Student: The target is an HTH merR-type domain-containing protein from Candidatus Roizmanbacteria.

Its sequence is: MSDKPKNQPSVSLDNLPDLMTIKEVSHLLRVSPLTIKRWGKKGKLPAIRINSRGDRRYKKEVILRLLGEEKKEE

The starting nanobody is: EVQLQASGGGLVQPGGSLRLSCAASGILLSRAMTSWYRQAPGKQREVVATIFAGGGTDYQDSVEGRFTISRDMAKNTVYLQMNSLKPEDTAVYFCNAIVHRGLIEDYWGQGTQVTVSS

Predicted complex (target, then binder):
């Protein structure tokens, strides 16, 4: 039987890069790069392609939308 | 204090069904990205289903069409309905929530054992 996974330390938004690699997103969201690619294919997490090889980058703003960022009003 | 409590595991025959529950206190699951993970002995933990804060869902290919993730906002609970269970679904299942409230924080519930055997 596996023990309950340990919580990750809290992460400040100021400490996140504006453009994140797939490894960075994978660490933040606790999911594999394969899952992140699947979310991109389904339109949930669009990536920016940054070279002729199609390497992926992810805008921090897009990542925060998956988490239901609450917009402050007033 | 944030707590997640997973329940609903058990022993079931192949083809059977179970519903897992993940009840939360201290956070609103309507404002969280909630996932079910599973881990079989000797294997890496893997995500099987996710419900995003906006209500969209995603499933691992091996469970799509058989598992359904849902939530009940009044009870602050996320469910995993598991149908057509197979021996390879045998694992400890965990719920995880990632919340964004100025900081990004994640929380895990204790595991609940699911065993599918003839």
């Amino acid at each position: 039987m596996s023990d309950k996974p340990k919580n990750q330390p809290s992460v400040s938004l100021d400490n996140l890069p504006d453009l994140m690699t797939i490894k960075e997103v994978s660490h933040l969201l606790r999911v594999s790069p394969l899952t992140i690619k699947r979310w991109g294919k389904k339109g949930k997490l669009p990536a920016i392609r940054i070279n002729s090889r199609g390497d992926r980058r992810y805008k921090k703003e897009v990542i925060l939308r998956l988490l239901g960022e609450e917009k402050k009003e007033e | 204090e944030v707590q997640l409590q997973a329940s609903g595991g058990g022993l079931v025959q192949p083809g059977g069904s179970l519903r897992l529950s993940c009840a939360a206190s201290g956070i609103l699951l309507s404002r969280a990205m909630t996932s079910w993970y599973r881990q079989a002995p000797g294997k890496q933990r893997e995500v099987v289903a996710t419900i995003f804060a906006g209500g969209g869902t995603d499933y691992q290919d091996s469970v799509e069409g058989r598992f359904t993730i849902s939530r009940d906002m009044a009870k602050n609970t996320v469910y995993l309905q598991m149908n057509s269970l197979k021996p390879e679904d045998t694992a400890v299942y965990f719920c995880n929530a990632i919340v964004h409230r100025g900081l990004i924080e994640d929380y895990w519930g204790q595991g609940t054992q699911v065993t599918v055997s003839s």

Tutor: Every structure and change in binding here is a computed prediction, not a measurement.

Student: What do the binder mutations R31→K and I104→V do?

Tutor: The mutant ranks about level with the start, which remains the incumbent. In CDR1, lysine loses arginine's contact with target E70. In CDR3, the shorter valine keeps the backbone hydrogen bond to target V11 but no longer reaches target L67.

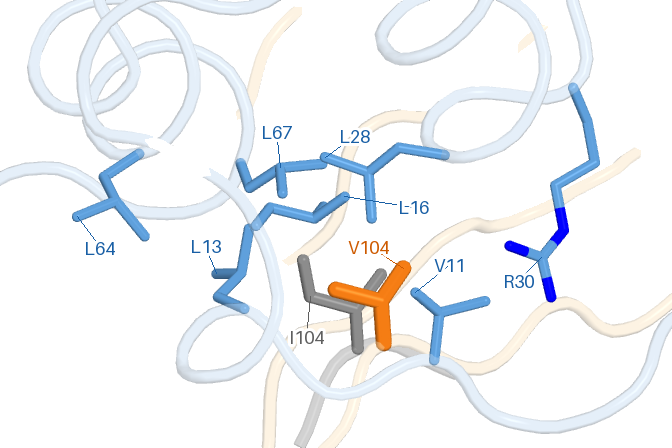
I104→V is shown with the old side chain gray, the new one orange, and target residues including V11, L13 and L67 blue. Only one of the repeated predictions is pictured each time, with dashes for its possible hydrogen bonds; the text counts only contacts that most of the models share.

Student: And R31→K with G56→S?

Tutor: Predicted affinity is essentially unchanged, so neither is kept. Lysine again gives up target E70, while CDR2 position 56 only grazes target K44 as either glycine or serine.

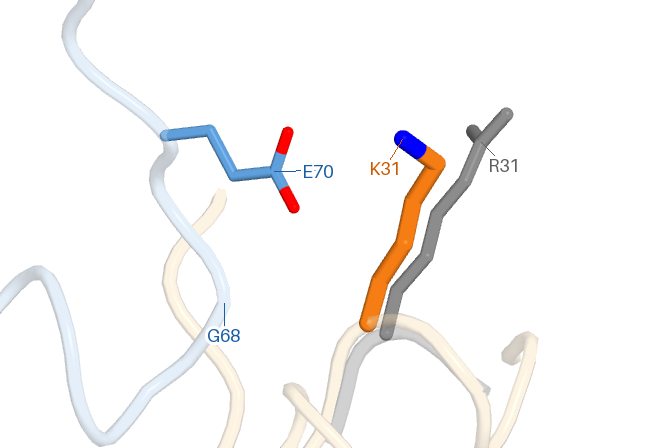
R31→K is shown near target G68 and E70.

Student: What about R31→N, L103→Y and D106→Q?

Tutor: There is no clear predicted gain or loss, and the incumbent stays. Asparagine loses target E70, while tyrosine adds target V11 to its contacts with S10 and S12. Glutamine still touches target R30 but cannot form aspartate's salt bridge.

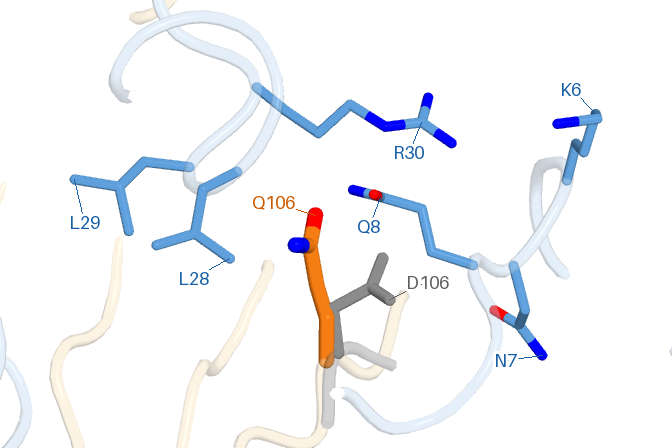
D106→Q appears beside target N7, Q8 and R30.

Student: How does I104→V fare with D106→T?

Tutor: It ranks about the same and is set aside. Valine preserves isoleucine's contacts this time. Threonine loses the bonds to target Q8 and R30, which suggests they are dispensable.

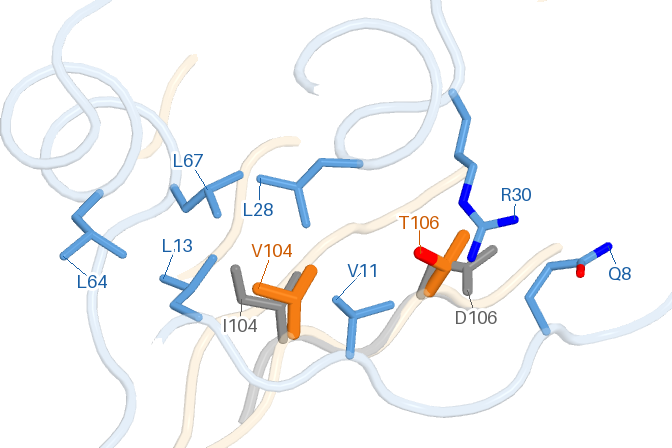
I104→V and D106→T appear with target Q8, V11, L28 and R30.

Student: What happens with M33→F and T50→K?

Tutor: That is a predicted loss. Binder M33 lies against target L29, W39 and L67, and binder T50 also meets W39. Extra bulk or charge may disturb this hydrophobic patch, but the mutant cannot be placed reliably enough to tell.

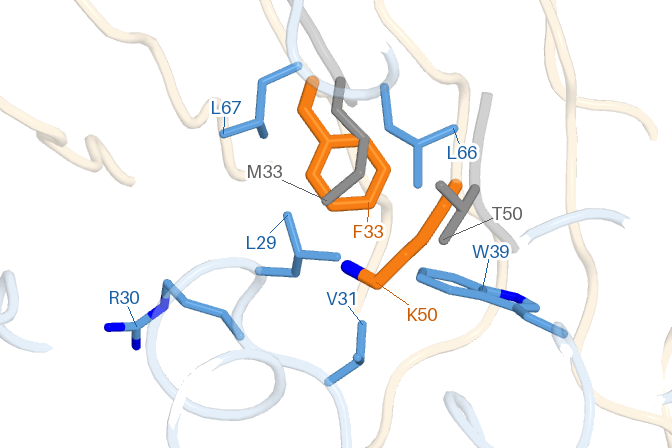
M33→F and T50→K are shown with target L29, W39 and L67.

Student: And G56→S, E105→I and D106→N?

Tutor: Predicted affinity increases, making this the new incumbent. Serine stays marginal, isoleucine only brushes target S10, and asparagine loses the salt bridge to target R30. Elsewhere, binder Y37 gains a hydrogen bond to the backbone of target L29, and binder L103 meets target V11. Both also appear in a mutant that ranks level, so the contacts leave the gain unexplained.

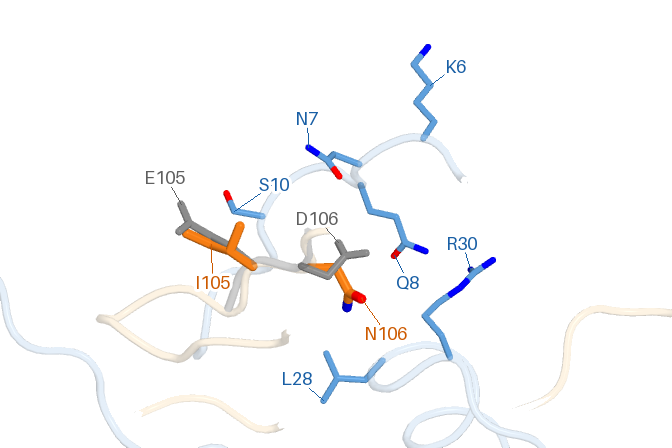
D106→N and E105→I appear near target Q8, S10 and R30.

Student: What do H100→Y and N106→D do?

Tutor: The modelled interaction gets weaker. Aspartate restores the salt bridge to target R30, but tyrosine loses histidine's contacts with target L67 and E69 and its backbone bond to E70. Those CDR3 losses may matter more than the bridge.

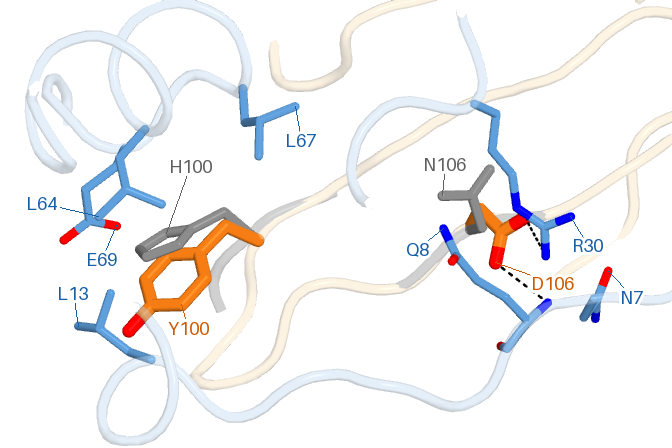
H100→Y and N106→D are shown with target R30, L64, L67 and E69.

Student: How about F52→W, N106→I and Y107→F?

Tutor: The mutant ranks worse. Tryptophan keeps target W39, K44 and L66 as partners, isoleucine meets target Q8 and R30, and position 107 stays peripheral. Binder A53 loses its backbone bond to target L66, perhaps because the larger neighbouring ring shifts CDR2.

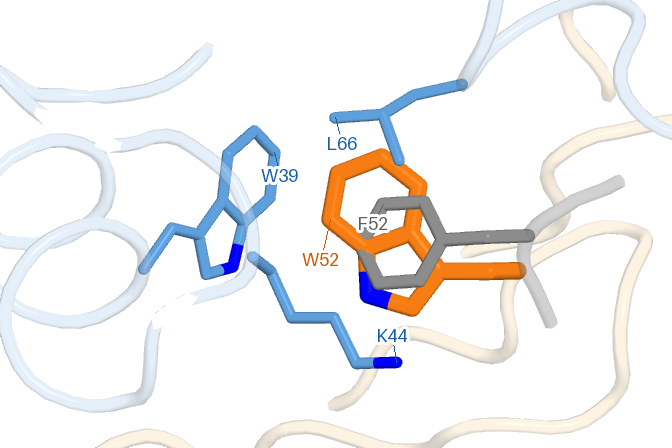
F52→W appears among target W39, K44 and L66.

Student: What about I104→V and N106→T?

Tutor: A predicted gain makes this the incumbent. Valine touches fewer target leucines, and threonine only skims target Q8, but binder M33 and H100 gain backbone bonds to target L67 and G68, respectively. The binder may be seating more closely. V104 with T106 makes no clear difference in the starting design, so the benefit seems to depend on context.

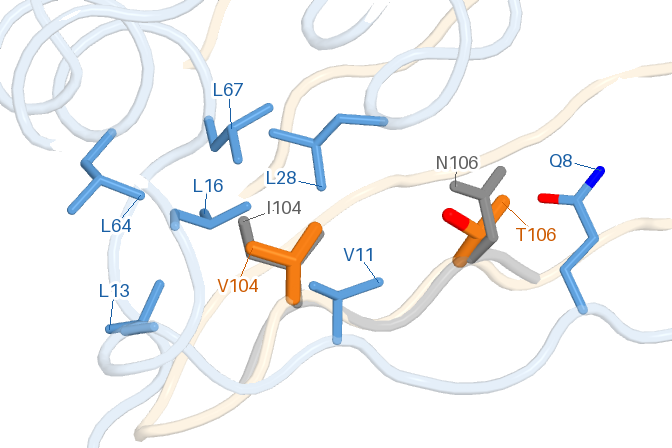
I104→V and N106→T are shown with target Q8, V11, L28 and L67.

Student: And T50→F, V99→Y and H100→K?

Tutor: Predicted affinity decreases sharply. Phenylalanine adds target V31 and T35, but tyrosine loses target E70. Lysine gains a salt bridge to target E69 while losing hydrogen bonds to the backbone of target L64, G68 and E70. That looks like a poor trade, although no mutation is isolated.

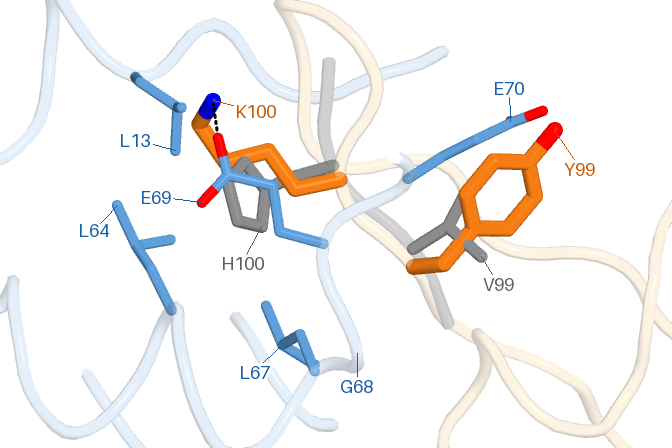
H100→K and V99→Y appear beside target L64, G68, E69 and E70.

Student: What does R101→Y do alone?

Tutor: It is predicted to destabilize the complex. Arginine lightly touches target E70, whereas tyrosine finds no lasting partner, and binder H100 loses contact with target E69. A positive charge probably suits this acidic stretch better.

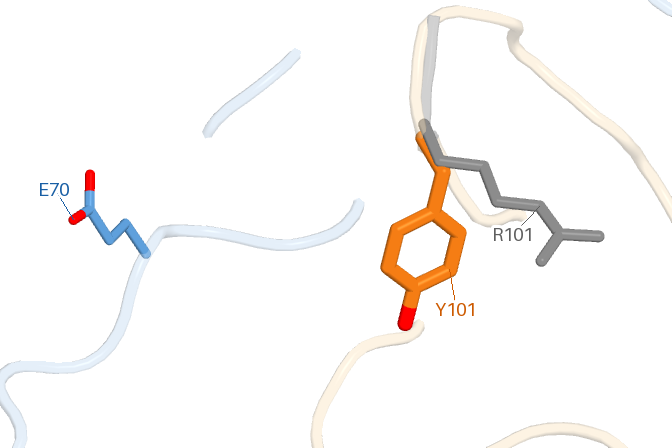
R101→Y is shown near target E70.

Student: How do S56→F, Y59→E and I98→V fare?

Tutor: They bring a large predicted loss. Phenylalanine reaches target K42 and K44, but position 59 loses its backbone bond to target R38, and valine falls short of target L29. Binder M33 also loses target W39, suggesting a looser hydrophobic core.

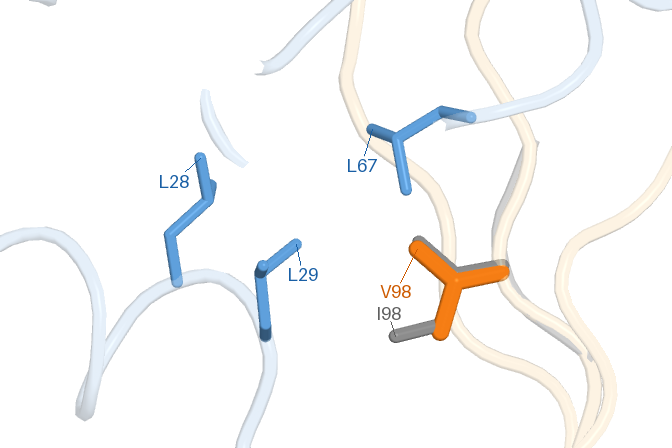
I98→V appears with target L28, L29 and L67.

Student: And V104→L?

Tutor: It ranks worse. Leucine adds contact with target L13, yet the backbone bond between binder M33 and target L67 disappears. The larger side chain may hold the surfaces apart, consistent with that bond appearing when the incumbent acquires valine.

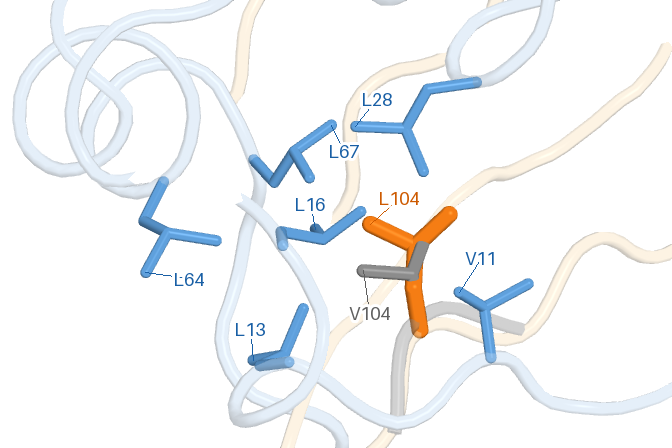
V104→L is shown among target L13, L28 and L67.

Student: What about L103→R?

Tutor: It is predicted to stabilize the complex and joins the incumbent. Arginine retains leucine's contacts with target S10, V11 and S12 and adds hydrogen bonds to the side chain and backbone of S10. Its long stem and polar tip seem well matched to this serine-rich loop.

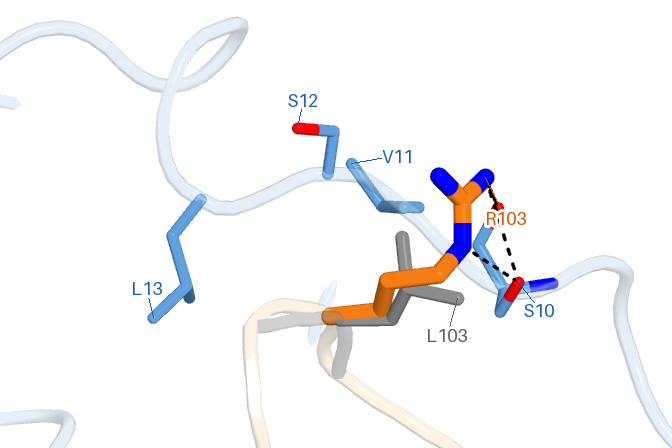
L103→R appears alongside target S10, V11 and S12.

Student: What happens with H100→R?

Tutor: The modelled interaction gets weaker. Arginine forms a salt bridge to target E69 but loses hydrogen bonds to the backbone of target L64 and G68. Histidine's compact fit appears to matter more than charge pairing.

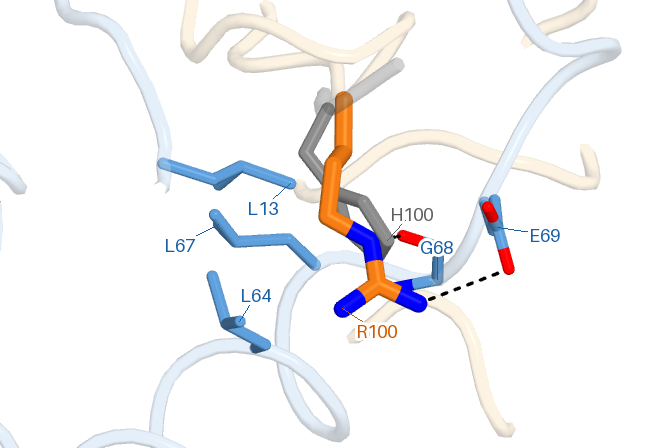
H100→R is shown with target L64, G68 and E69.

Student: And F52→R, G102→V and Y107→D?

Tutor: The mutant ranks far worse. In the incumbent, F52 rests against target W39, K44 and L66, G102 bonds to the backbone of target L13, and Y107 hydrogen-bonds to target E70. Charge repulsion or lost glycine flexibility could be responsible, but the mutant's placement is too uncertain to say.

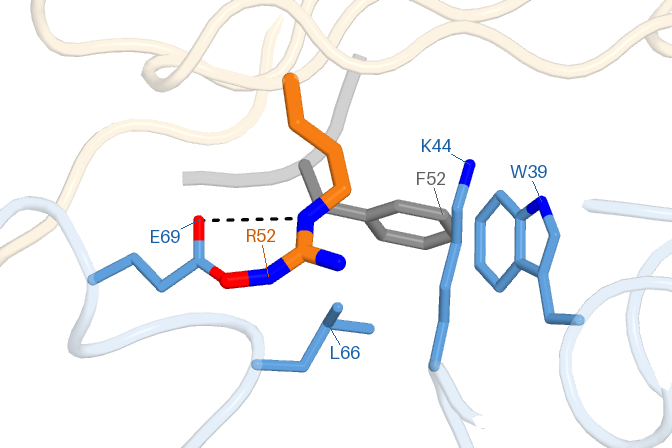
F52→R appears near target W39, K44 and L66.

Student: How about H100→R with R103→S?

Tutor: Predicted affinity decreases. R100 keeps the backbone bonds to target G68 and E70 but again loses the bond to target L64. Serine, much shorter than arginine, gives up the hydrogen bonds to target S10 and only skims that loop.

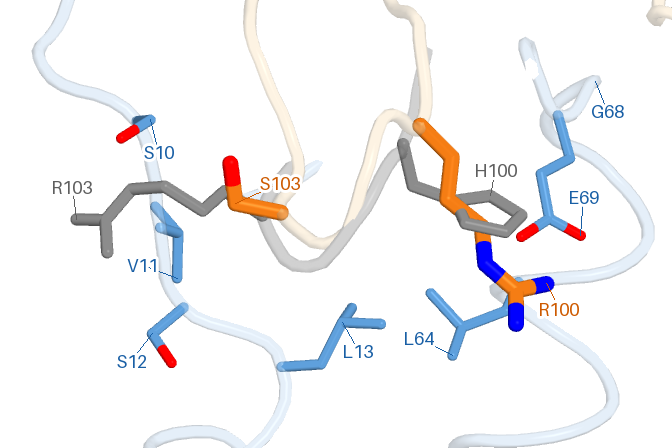
H100→R and R103→S are shown with target S10, S12, L64 and E69.

Student: Which design is best overall?

Tutor: The incumbent carrying G56→S, L103→R, I104→V, E105→I and D106→T. It ranks far better than the start, with moderate confidence in its predicted interface.

Its sequence is: EVQLQASGGGLVQPGGSLRLSCAASGILLSRAMTSWYRQAPGKQREVVATIFAGGSTDYQDSVEGRFTISRDMAKNTVYLQMNSLKPEDTAVYFCNAIVHRGRVITYWGQGTQVTVSS

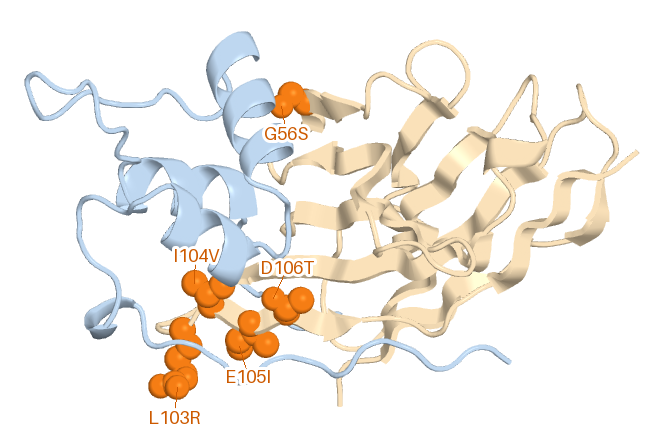
The final complex shows the target in pale blue, the binder in pale orange, and side chains differing from the start as orange spheres.

Student: What does this target want from a binder?

Tutor: The predictions favor keeping binder M33, F52 and I98 hydrophobic, and T50 small, against the patch around target L29, W39, L66 and L67. Beside it, acidic binder D58 pairs with target R38 and K42, though no mutant tests it.

In CDR3, they favor histidine at 100 for bonding to the target backbone, arginine at 101 near target E70, and arginine at 103 along target S10. Compact valine at 104 with neutral threonine at 106 is favored once binder S56 and I105 are present.

They disfavor leucine at 104, tyrosine at 101, and the tested combinations that put bulk or charge into the hydrophobic patch. They also argue against trading hydrogen bonds to the target backbone for a new salt bridge.